# Mutating a minibinder against a DUF3102 domain-containing protein

The target is a DUF3102 domain-containing protein from Caudoviricetes.

Target sequence: MNEIATNDFDYSLLDAKTKEFLEERANIIYGIQSKSAYEIGKQLAKAQKELSTRGYGCFEEWYRSLGFKTTKAYEYINHFKFVSSQNEETKINFFESLPKTLQAQVSKPSANPEVNQAVFDGDITTHKEYKEIIALEKKSD

Starting binder sequence: QPRLYTEDEAEAFFEDPDRRARFLALAKERGIDFDPLAILAEGEDYMEEEGSKDEPMTVDELFEKVFGN

Co-folded model of the target and the binder:
């Protein structure tokens, strides 16, 4: 869910007061990012539905005019559809706490529910682990 | 470490209408029924995350890596 941070920041160089302040700012920013991702995906999904009878190229041209590339547009749409399909607040909160790259994998239409269950069980915690597991499943099939 | 496709390079791969059409036709043959742009997005994601420019893939090879068993 933290789209911006790719490296852990080293808080150990800061006093406890400054660390606590920054962690609070980060939590607020993460909440805004998650809500924004959901709402952006909602609007993209609405536009997709509205344009569905005109061939997919019209929707593509439209979201590109807003600055979205296909992978980013579908990361948002998939996020929205995944969250909208969940009934359990705790599962939604857990999903939104995952690294953004793992959220993108879990929410894909092609995602394997058994591999996703391993994510929700805490057995898979990183995008790299996820990719390794799905690659192994393809070889064994 | 392999040289991966950038986001722009992955999009360029599918700007070729013949590669788009082939990738989507393969999906149709396999009964993959979610929307065409979602299918292309999964192909582009694979190229960015796993695709090696040192070992370039055909569209058919890419499809098998993304959706094949």
């Amino acid at each position: 869910m933290n789209e911006i941070a790719t490296n852990d920041f080293d808080y150990s160089l800061l006093d406890a007061k400054t660390k606590e302040f920054l962690e609070e700012r980060a939590n607020i920013i993460y909440g805004i990012q998650s809500k924004s991702a959901y709402e952006i995906g909602k609007q993209l999904a609405k536009a997709q539905k509205e344009l569905s009878t005109r061939g997919y190229g019209c929707f593509e041209e439209w979201y590109r005019s807003l600055g979205f590339k296909t992978t980013k547009a579908y990361e948002y749409i998939n996020h929205f559809k995944f969250v909208s399909s969940q009934n359990e607040e705790t599962k939604i909160n857990f999903f939104e706490s995952l690294p953004k790259t793992l959220q993108a994998q879990v929410s894909k239409p092609s995602a394997n529910p058994e591999v996703n269950q391993a994510v929700f069980d805490g057995d898979i915690t990183t995008h790299k682990e996820y990719k390794e597991i799905i690659a192994l499943e393809k070889k064994s099939d | 470490q392999p040289r991966l496709y950038t986001e722009d390079e992955a999009e360029a791969f599918f700007e070729d209408p013949d590669r788009r059409a082939r990738f989507l036709a393969l999906a149709k043959e396999r009964g993959i029924d979610f929307d065409p742009l979602a299918i292309l997005a999964e192909g582009e994601d694979y190229m960015e995350e796993e695709g090696s420019k040192d070992e370039p893939m055909t569209v058919d090879e890419l499809f098998e890596k993304v959706f094949g068993n």

All structures and binding outcomes here are computed predictions, not measurements.

## Ala41Gln + Glu50Arg

Each mutant is compared with the baseline, the best design so far, which is initially the starting binder. In the binder's third helix, Ala41 rests against target Thr70 and Tyr74, and Glu50 against target Lys131.

Per the model, binding after Ala41Gln + Glu50Arg falls far below the baseline. No reliable bound arrangement emerges. Glutamine may crowd a tight spot, or arginine may repel Lys131, but the paired mutations cannot be separated. Neither is kept.

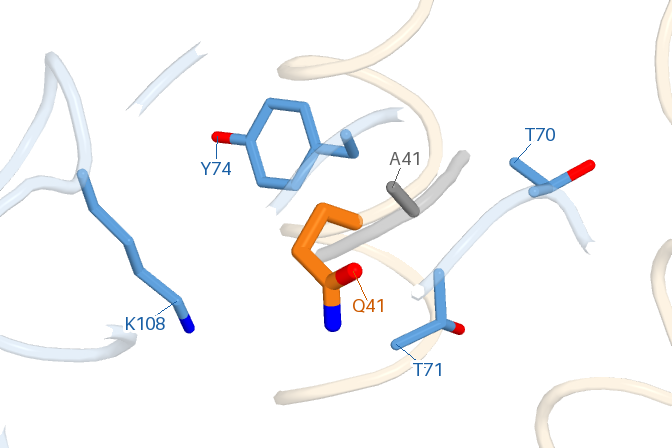
Ala41Gln near target Thr70, Thr71, Tyr74 and Lys108, with the old side chain gray, the new one orange and target residues blue. Throughout, dashed lines are the polar contacts of just the one model drawn; the text follows the consensus of the predictions, so the two can differ.

## Leu37Gln

Binder Leu37, in the third helix, nestles among target Tyr56, Glu60, Tyr63 and Tyr74.

With Leu37Gln, the binder is expected to bind much less avidly. Glutamine touches only Tyr74, forming a hydrogen bond. New contacts arise with target Thr70 and Thr71, but binder Arg20 loses its salt bridge to target Glu60, and binder Leu24 leaves Tyr56. A polar amide probably cannot replace leucine's close fit in this largely aromatic pocket.

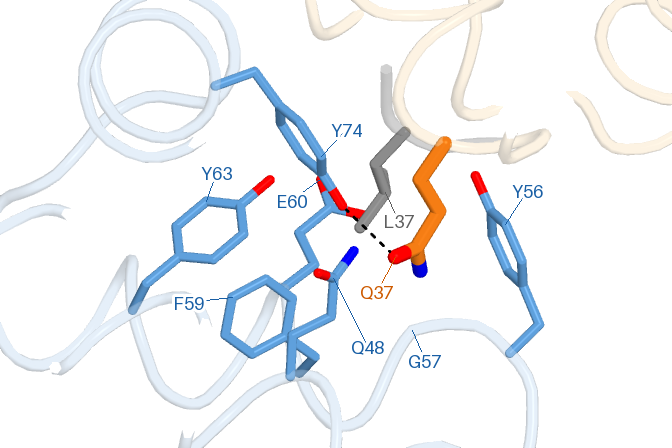
Leu37Gln among target residues including Tyr56, Glu60, Tyr63 and Tyr74.

## Gly43Ala

Binder Gly43 lies in the third helix and makes no lasting contact with the target.

The prediction for Gly43Ala is favorable, and the mutation enters the baseline. Alanine does not engage the target either, so contacts do not explain the gain. It favors helical structure more than glycine does and may steady the helix that carries much of the interface.

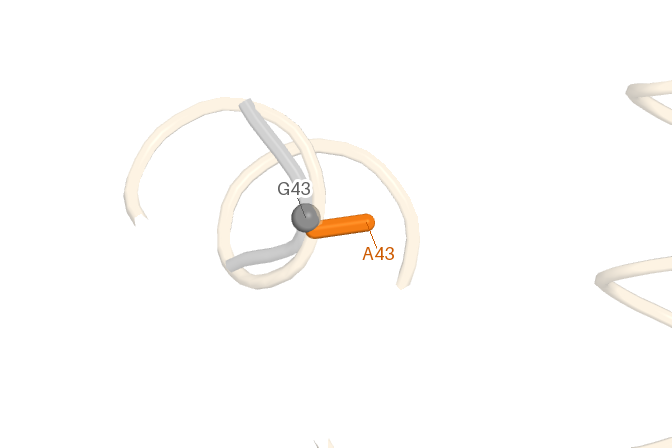
Gly43Ala, with no target residue close enough to be drawn.

## Leu37Tyr

This mutation puts an aromatic ring where binder Leu37 meets target Tyr56, Glu60, Tyr63 and Tyr74.

The Leu37Tyr form is predicted to grip the target far less tightly. The model cannot place it with confidence. An aromatic pocket does not necessarily welcome another ring, and tyrosine is probably too large and rigid for the space leucine fills.

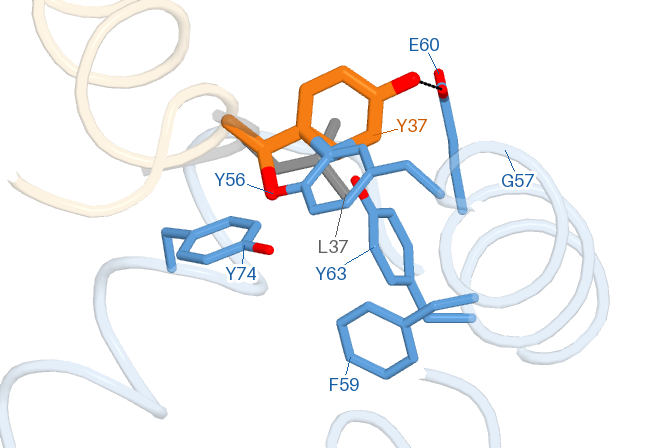
Leu37Tyr beside target residues including Tyr56, Phe59, Tyr63 and Tyr74.

## Glu11Asp

In the binder's first helix, Glu11 forms a salt bridge with target Arg64, leans on Lys69 and hydrogen-bonds to the backbone of Thr70.

In terms of predicted binding, Glu11Asp is superior to the baseline, and it is carried forward with Gly43Ala. Aspartate keeps the Arg64 and Lys69 contacts but gives up the backbone bond. Meanwhile, binder Glu44 takes over from Asp45 against target Thr71. The shorter acid may hold its salt bridge with less loss of flexibility.

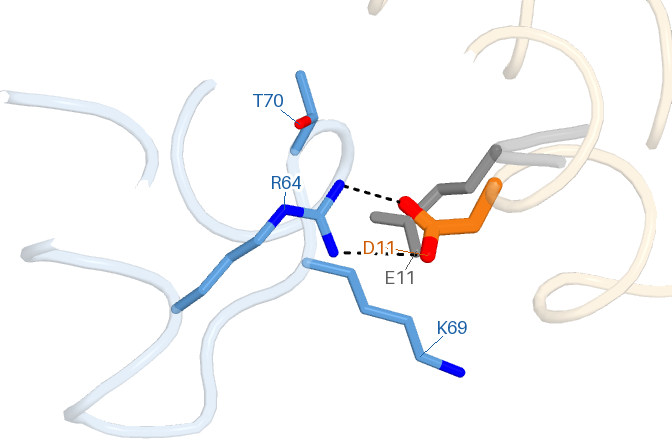
Glu11Asp with target Arg64, Lys69 and Thr70.

## Phe67Asn

Binder Phe67, in the fourth helix, only grazes target Ser110.

Modelled binding moves downward after Phe67Asn, so phenylalanine stays. Asparagine makes no stable contact. Binder Phe34 also leaves target Pro109 and Ser110, and binder Glu42 loses its hydrogen bond to the Ser110 backbone. The ring probably supports the residues that face this target loop.

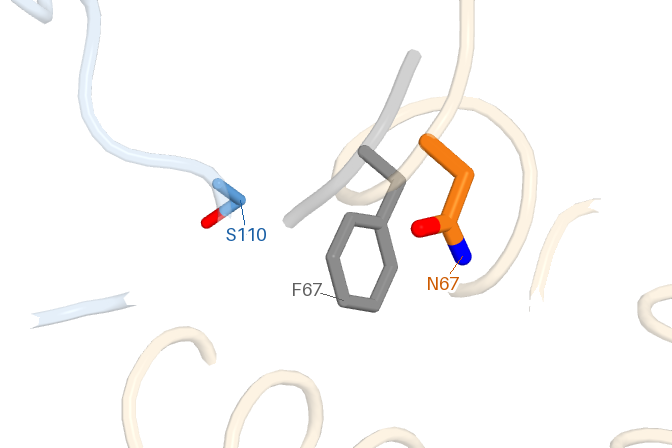
Phe67Asn near target Ser110.

## Asp35Ile + Ala38Leu

Binder Asp35, in the loop before the third helix, hydrogen-bonds to target Gln48 and Tyr74 and lies against the Tyr74 side chain. Binder Ala38, just inside the helix, also touches Tyr74.

With Asp35Ile + Ala38Leu, the binder is predicted to bind far less avidly. No convincing complex forms in the model. Isoleucine cannot supply aspartate's hydrogen bonds, and leucine adds bulk beside Tyr74; either could be responsible.

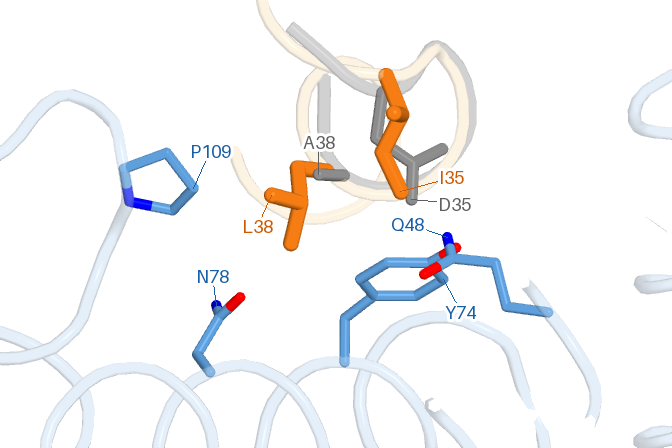
Asp35Ile + Ala38Leu laid onto the earlier design's pose, near target Gln48, Tyr74, Asn78 and Pro109.

## Val66Asp

Binder Val66, in the fourth helix, hydrogen-bonds through its backbone to target Lys138.

The computed effect of Val66Asp is strongly unfavorable. The binder shifts on the target and the Lys138 bond disappears, as do the contacts of binder Arg20 with target Tyr56 and binder Phe34 with target Ser110. Since the original bond uses the backbone, the side chain probably matters indirectly, perhaps by holding this helix in position.

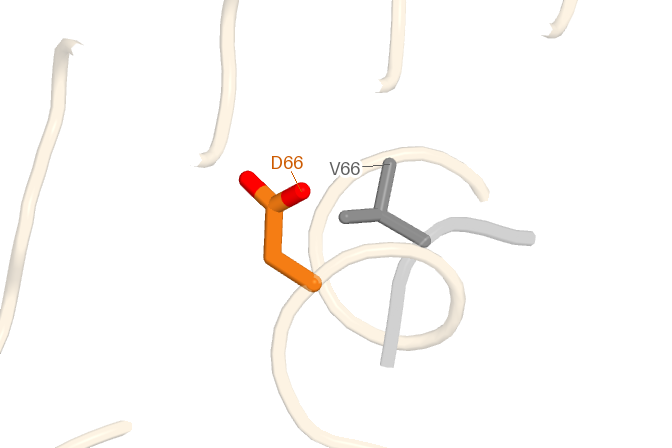
Val66Asp, with the old binder laid onto the new pose and no target residue close enough to be drawn.

## Glu48Met + Lys53Val

Binder Glu48, in the third helix, brushes target Thr71. Binder Lys53 sits in the following loop with no persistent target contact.

The Glu48Met + Lys53Val form grips the target more tightly in the model, and both mutations join Gly43Ala and Glu11Asp in the baseline. Methionine settles against Thr71, while valine stays out of contact. Nonpolar packing on threonine is a plausible reason, although neither mutation is tested alone.

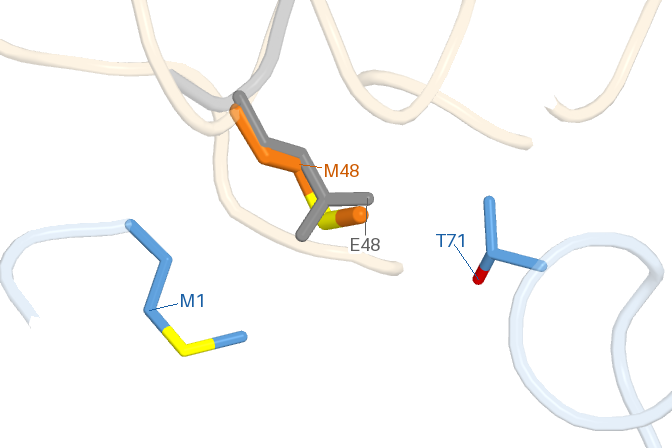
Glu48Met with target Met1 and Thr71.

## Glu7Lys + Leu37Ile

Binder Glu7, in the first helix, lies against target Lys69 and hydrogen-bonds to Thr71. Binder Leu37 occupies the pocket of target Tyr56, Glu60, Tyr63 and Tyr74.

For binding the target, Glu7Lys + Leu37Ile is predicted to be far inferior to the baseline. Its placement on the target is uncertain. Lysine would bring a positive charge beside Lys69, and isoleucine changes the shape offered to the pocket. This mutant alone cannot apportion the loss.

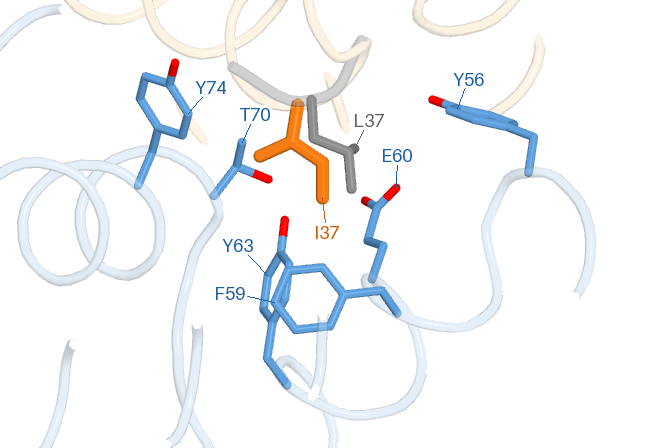
Leu37Ile among target residues including Tyr56, Glu60, Tyr63 and Tyr74.

## Glu44Arg

Binder Glu44, midway along the third helix, rests on target Thr71.

Per the model, binding after Glu44Arg drops steeply. No trustworthy pose is found. The target has several lysines in this region, including Lys69 and Lys72, so a long, positive side chain may suffer both repulsion and crowding.

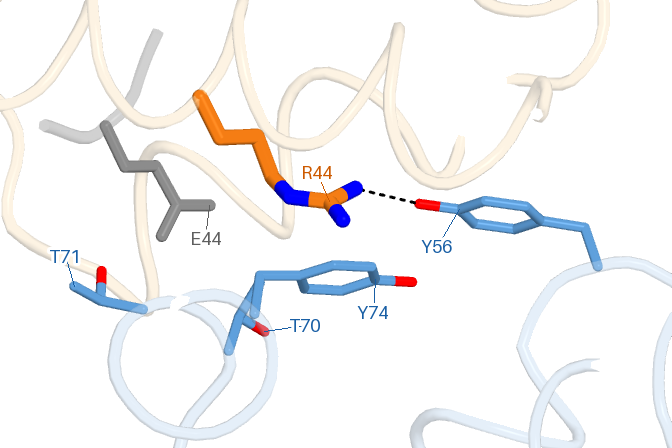
Glu44Arg near target Tyr56, Thr70, Thr71 and Tyr74.

## Pro36Lys + Leu37Met

At the start of the binder's third helix, Pro36 sits against target Tyr56, which Leu37 also touches along with Glu60, Tyr63 and Tyr74.

With Pro36Lys + Leu37Met, the binder may well bind less avidly, according to the prediction. Lysine finds no regular partner. Methionine keeps Glu60 and Tyr74 and reaches target Thr70, but misses Tyr56 and Tyr63. The lost aromatic packing is a likely cause, and both mutations may contribute.

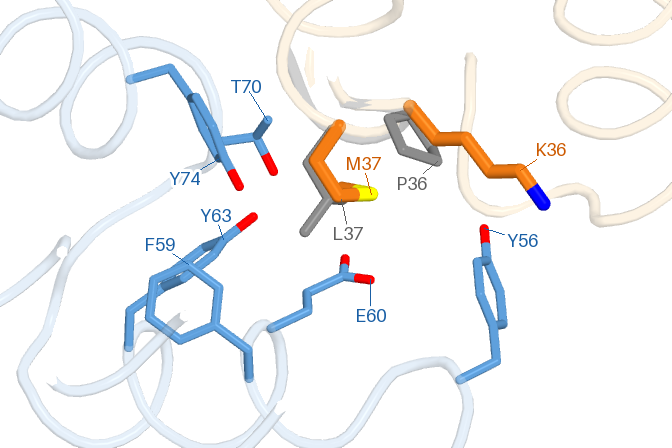
Pro36Lys + Leu37Met near target residues including Tyr56, Glu60, Thr70 and Tyr74.

## Asp35Leu

Here binder Asp35, the hydrogen-bonding partner of target Gln48 and Tyr74, changes alone.

Asp35Leu is predicted to be highly unfavorable. The model settles on no dependable binding mode. Leucine is branched much like aspartate but cannot hydrogen-bond through its side chain, which suggests that this site needs polarity. The earlier mutant containing Asp35Ile fits that reading.

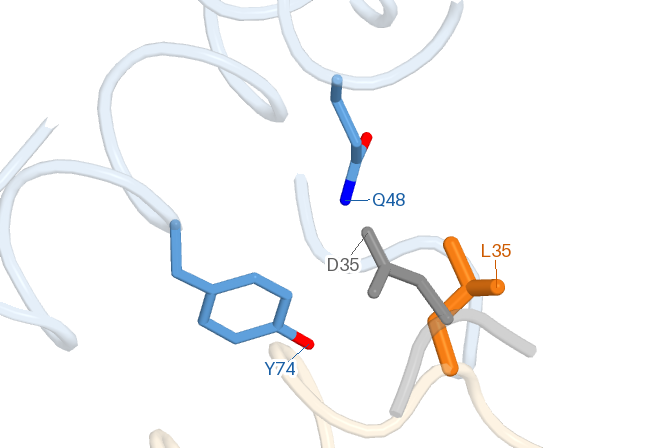
Asp35Leu with target Gln48 and Tyr74.

## Ala38Met

Binder Ala38 presents its methyl group to target Tyr74.

The Ala38Met form is expected to hold the target much less tightly. Methionine keeps Tyr74 and reaches target Asn78 and Pro109, and new contacts appear with target Thr70 and His127. However, binder Ala41 leaves Thr70, binder Glu42 loses the target Ser110 backbone, and binder Glu50 leaves target Lys131. The longer side chain probably wedges the helix out of position, so added contacts need not mean a better fit.

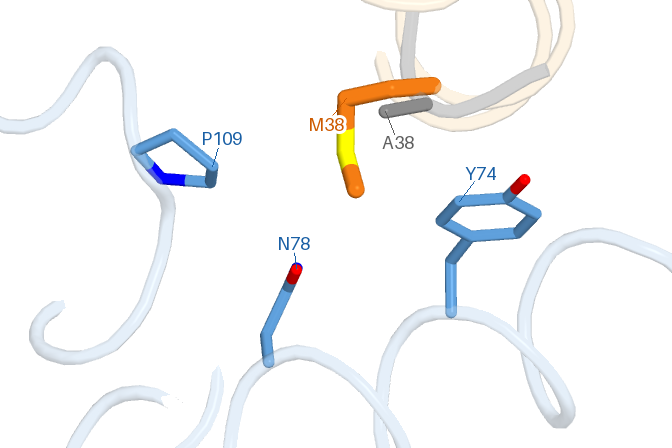
Ala38Met with target Tyr74, Asn78 and Pro109.

## Leu37Ile

Binder Leu37 is now exchanged for its isomer alone, at the site lined by target Tyr56, Glu60, Tyr63 and Tyr74.

In predicted binding, Leu37Ile leaves the binder far inferior to the baseline. Isoleucine retains only Tyr74, while binder Leu24 loses target Tyr56 and binder Met48 loses target Thr71. Branching closer to the backbone apparently keeps it from filling the pocket. This mutation could by itself account for the result of Glu7Lys + Leu37Ile, leaving the effect of Glu7Lys unknown.

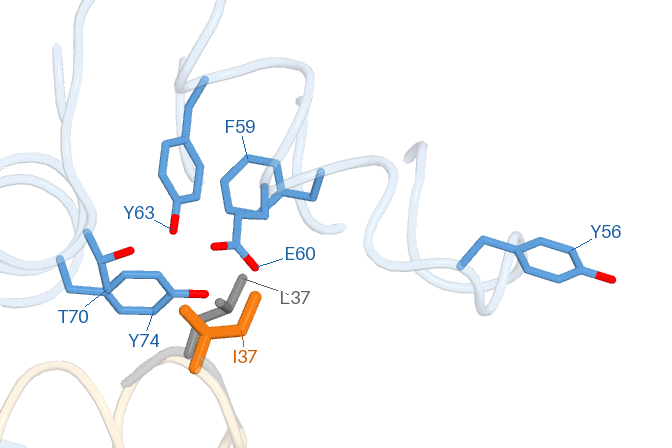
Leu37Ile on its own, among target residues including Tyr56, Glu60, Tyr63 and Tyr74.

## Gln1Val + Asn69Phe

These mutations alter the binder's two ends. Gln1 has no lasting target contact, and Asn69 lightly touches target Lys138 and Asp141.

Computed binding after Gln1Val + Asn69Phe moves sharply downward. The complex can no longer be modelled with confidence. Such marginal contacts do not explain so large a loss, and it cannot be assigned to either end.

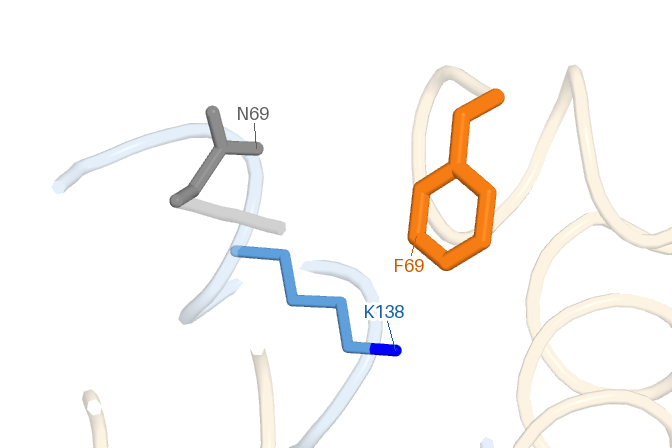
Asn69Phe laid onto the earlier design's pose, near target Lys138.

## Arg20Tyr + Val66Trp

Binder Arg20, in the second helix, forms a salt bridge with target Glu60 and lies near the like-charged target Arg64. The backbone of binder Val66 bonds to target Lys138.

With Arg20Tyr + Val66Trp, the binder is expected to bind far less avidly. Tyrosine only skims Glu60, and tryptophan has no stable contact. Binder Leu24, Glu50 and Lys65 also lose target Tyr56, Lys131 and Lys138, respectively. The missing salt bridge, a displaced fourth helix, or both could be the cause.

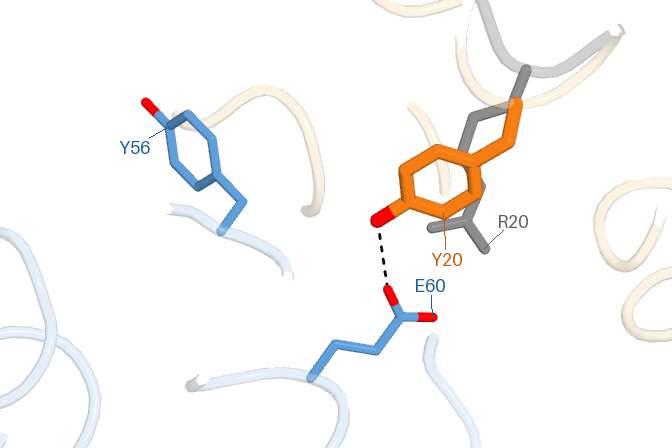
Arg20Tyr with target Tyr56 and Glu60.

## Ala41Tyr

The small side chain of binder Ala41 sits against target Thr70 and Tyr74.

The model rates Ala41Tyr as very unfavorable. Tyrosine spreads across target Thr71, Tyr74, Glu75 and Lys108 but leaves Thr70, and binder Leu37 loses target Tyr63. The ring probably prevents the helix from seating closely, consistent with the earlier mutant containing Ala41Gln.

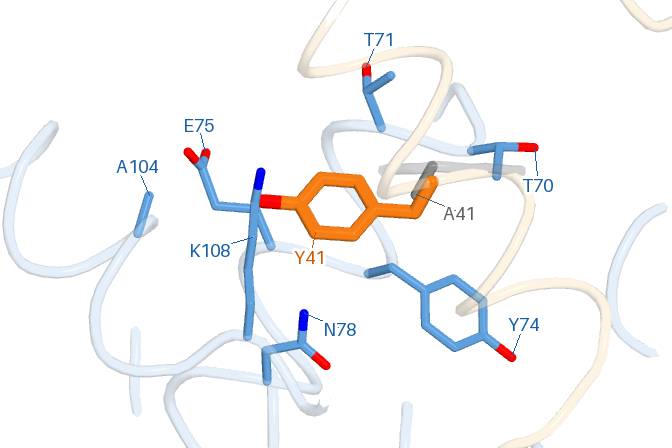
Ala41Tyr among target residues including Thr71, Tyr74, Glu75 and Lys108.

## Asn69Tyr

Binder Asn69, at the C-terminus, makes only glancing contact with target Lys138 and Asp141.

The Asn69Tyr form is predicted to grip the target about as tightly as the baseline, and it is not adopted. Tyrosine brushes the same residues and target Ser140. This exposed end seems to tolerate a ring, so size alone is unlikely to explain the result of Gln1Val + Asn69Phe.

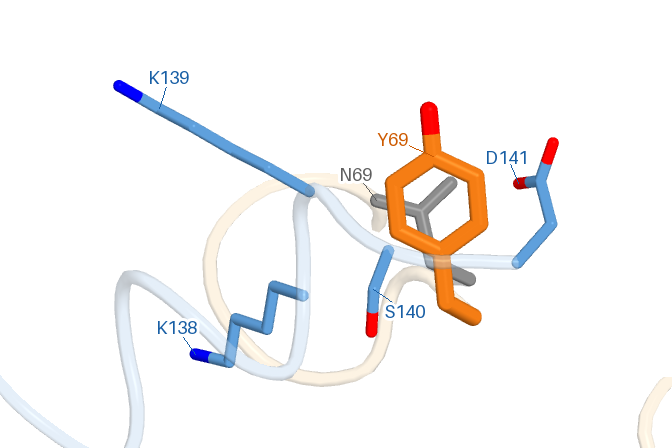
Asn69Tyr near target Lys138, Lys139, Ser140 and Asp141.

## What this target wants from a binder

The best design carries Glu11Asp + Gly43Ala + Glu48Met + Lys53Val. It is predicted to bind far better than the starting binder, with a confidently modelled interface.

Final binder sequence: QPRLYTEDEADAFFEDPDRRARFLALAKERGIDFDPLAILAEAEDYMMEEGSVDEPMTVDELFEKVFGN

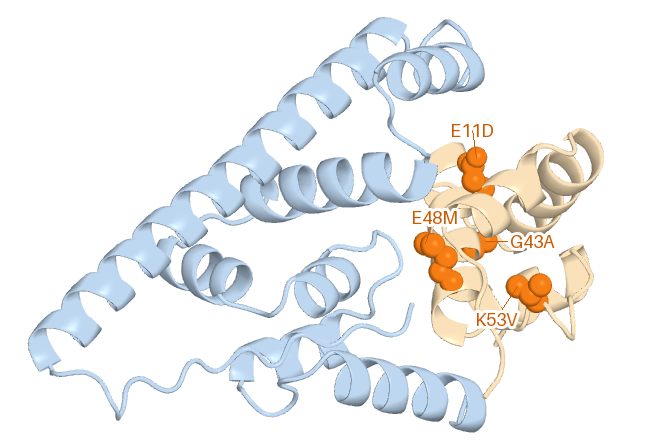
The whole final complex, with the target pale blue, the binder pale orange and side chains that differ from the start as orange spheres.

The predictions favor a closely seated third helix. They prefer leucine at binder position 37, among target Tyr56, Glu60, Tyr63 and Tyr74, alanines at 38 and 41 against Tyr74, and a hydrogen-bonding aspartate at 35 facing target Gln48 and Tyr74. Alanine at 43 seems to help indirectly. Methionine at 48, against target Thr71, is favored as a pair with valine at 53.

Around this center, the modelled interface matches charges. Binder Asp8 and Asp11 meet target Lys69 and Arg64, binder Asp45 meets target Lys108, and binder Glu49 and Glu50 meet target Lys131. Binder Arg20 answers target Glu60. Of these, only position 11 is tested alone, and aspartate is preferred to glutamate there. The predictions also favor keeping binder Val66 and Phe67, probably as structural supports.

They argue against reshaping the side chain at binder position 37, adding bulk at 38 or 41, making 35 nonpolar, placing arginine at 44, or putting small polar residues at 66 and 67.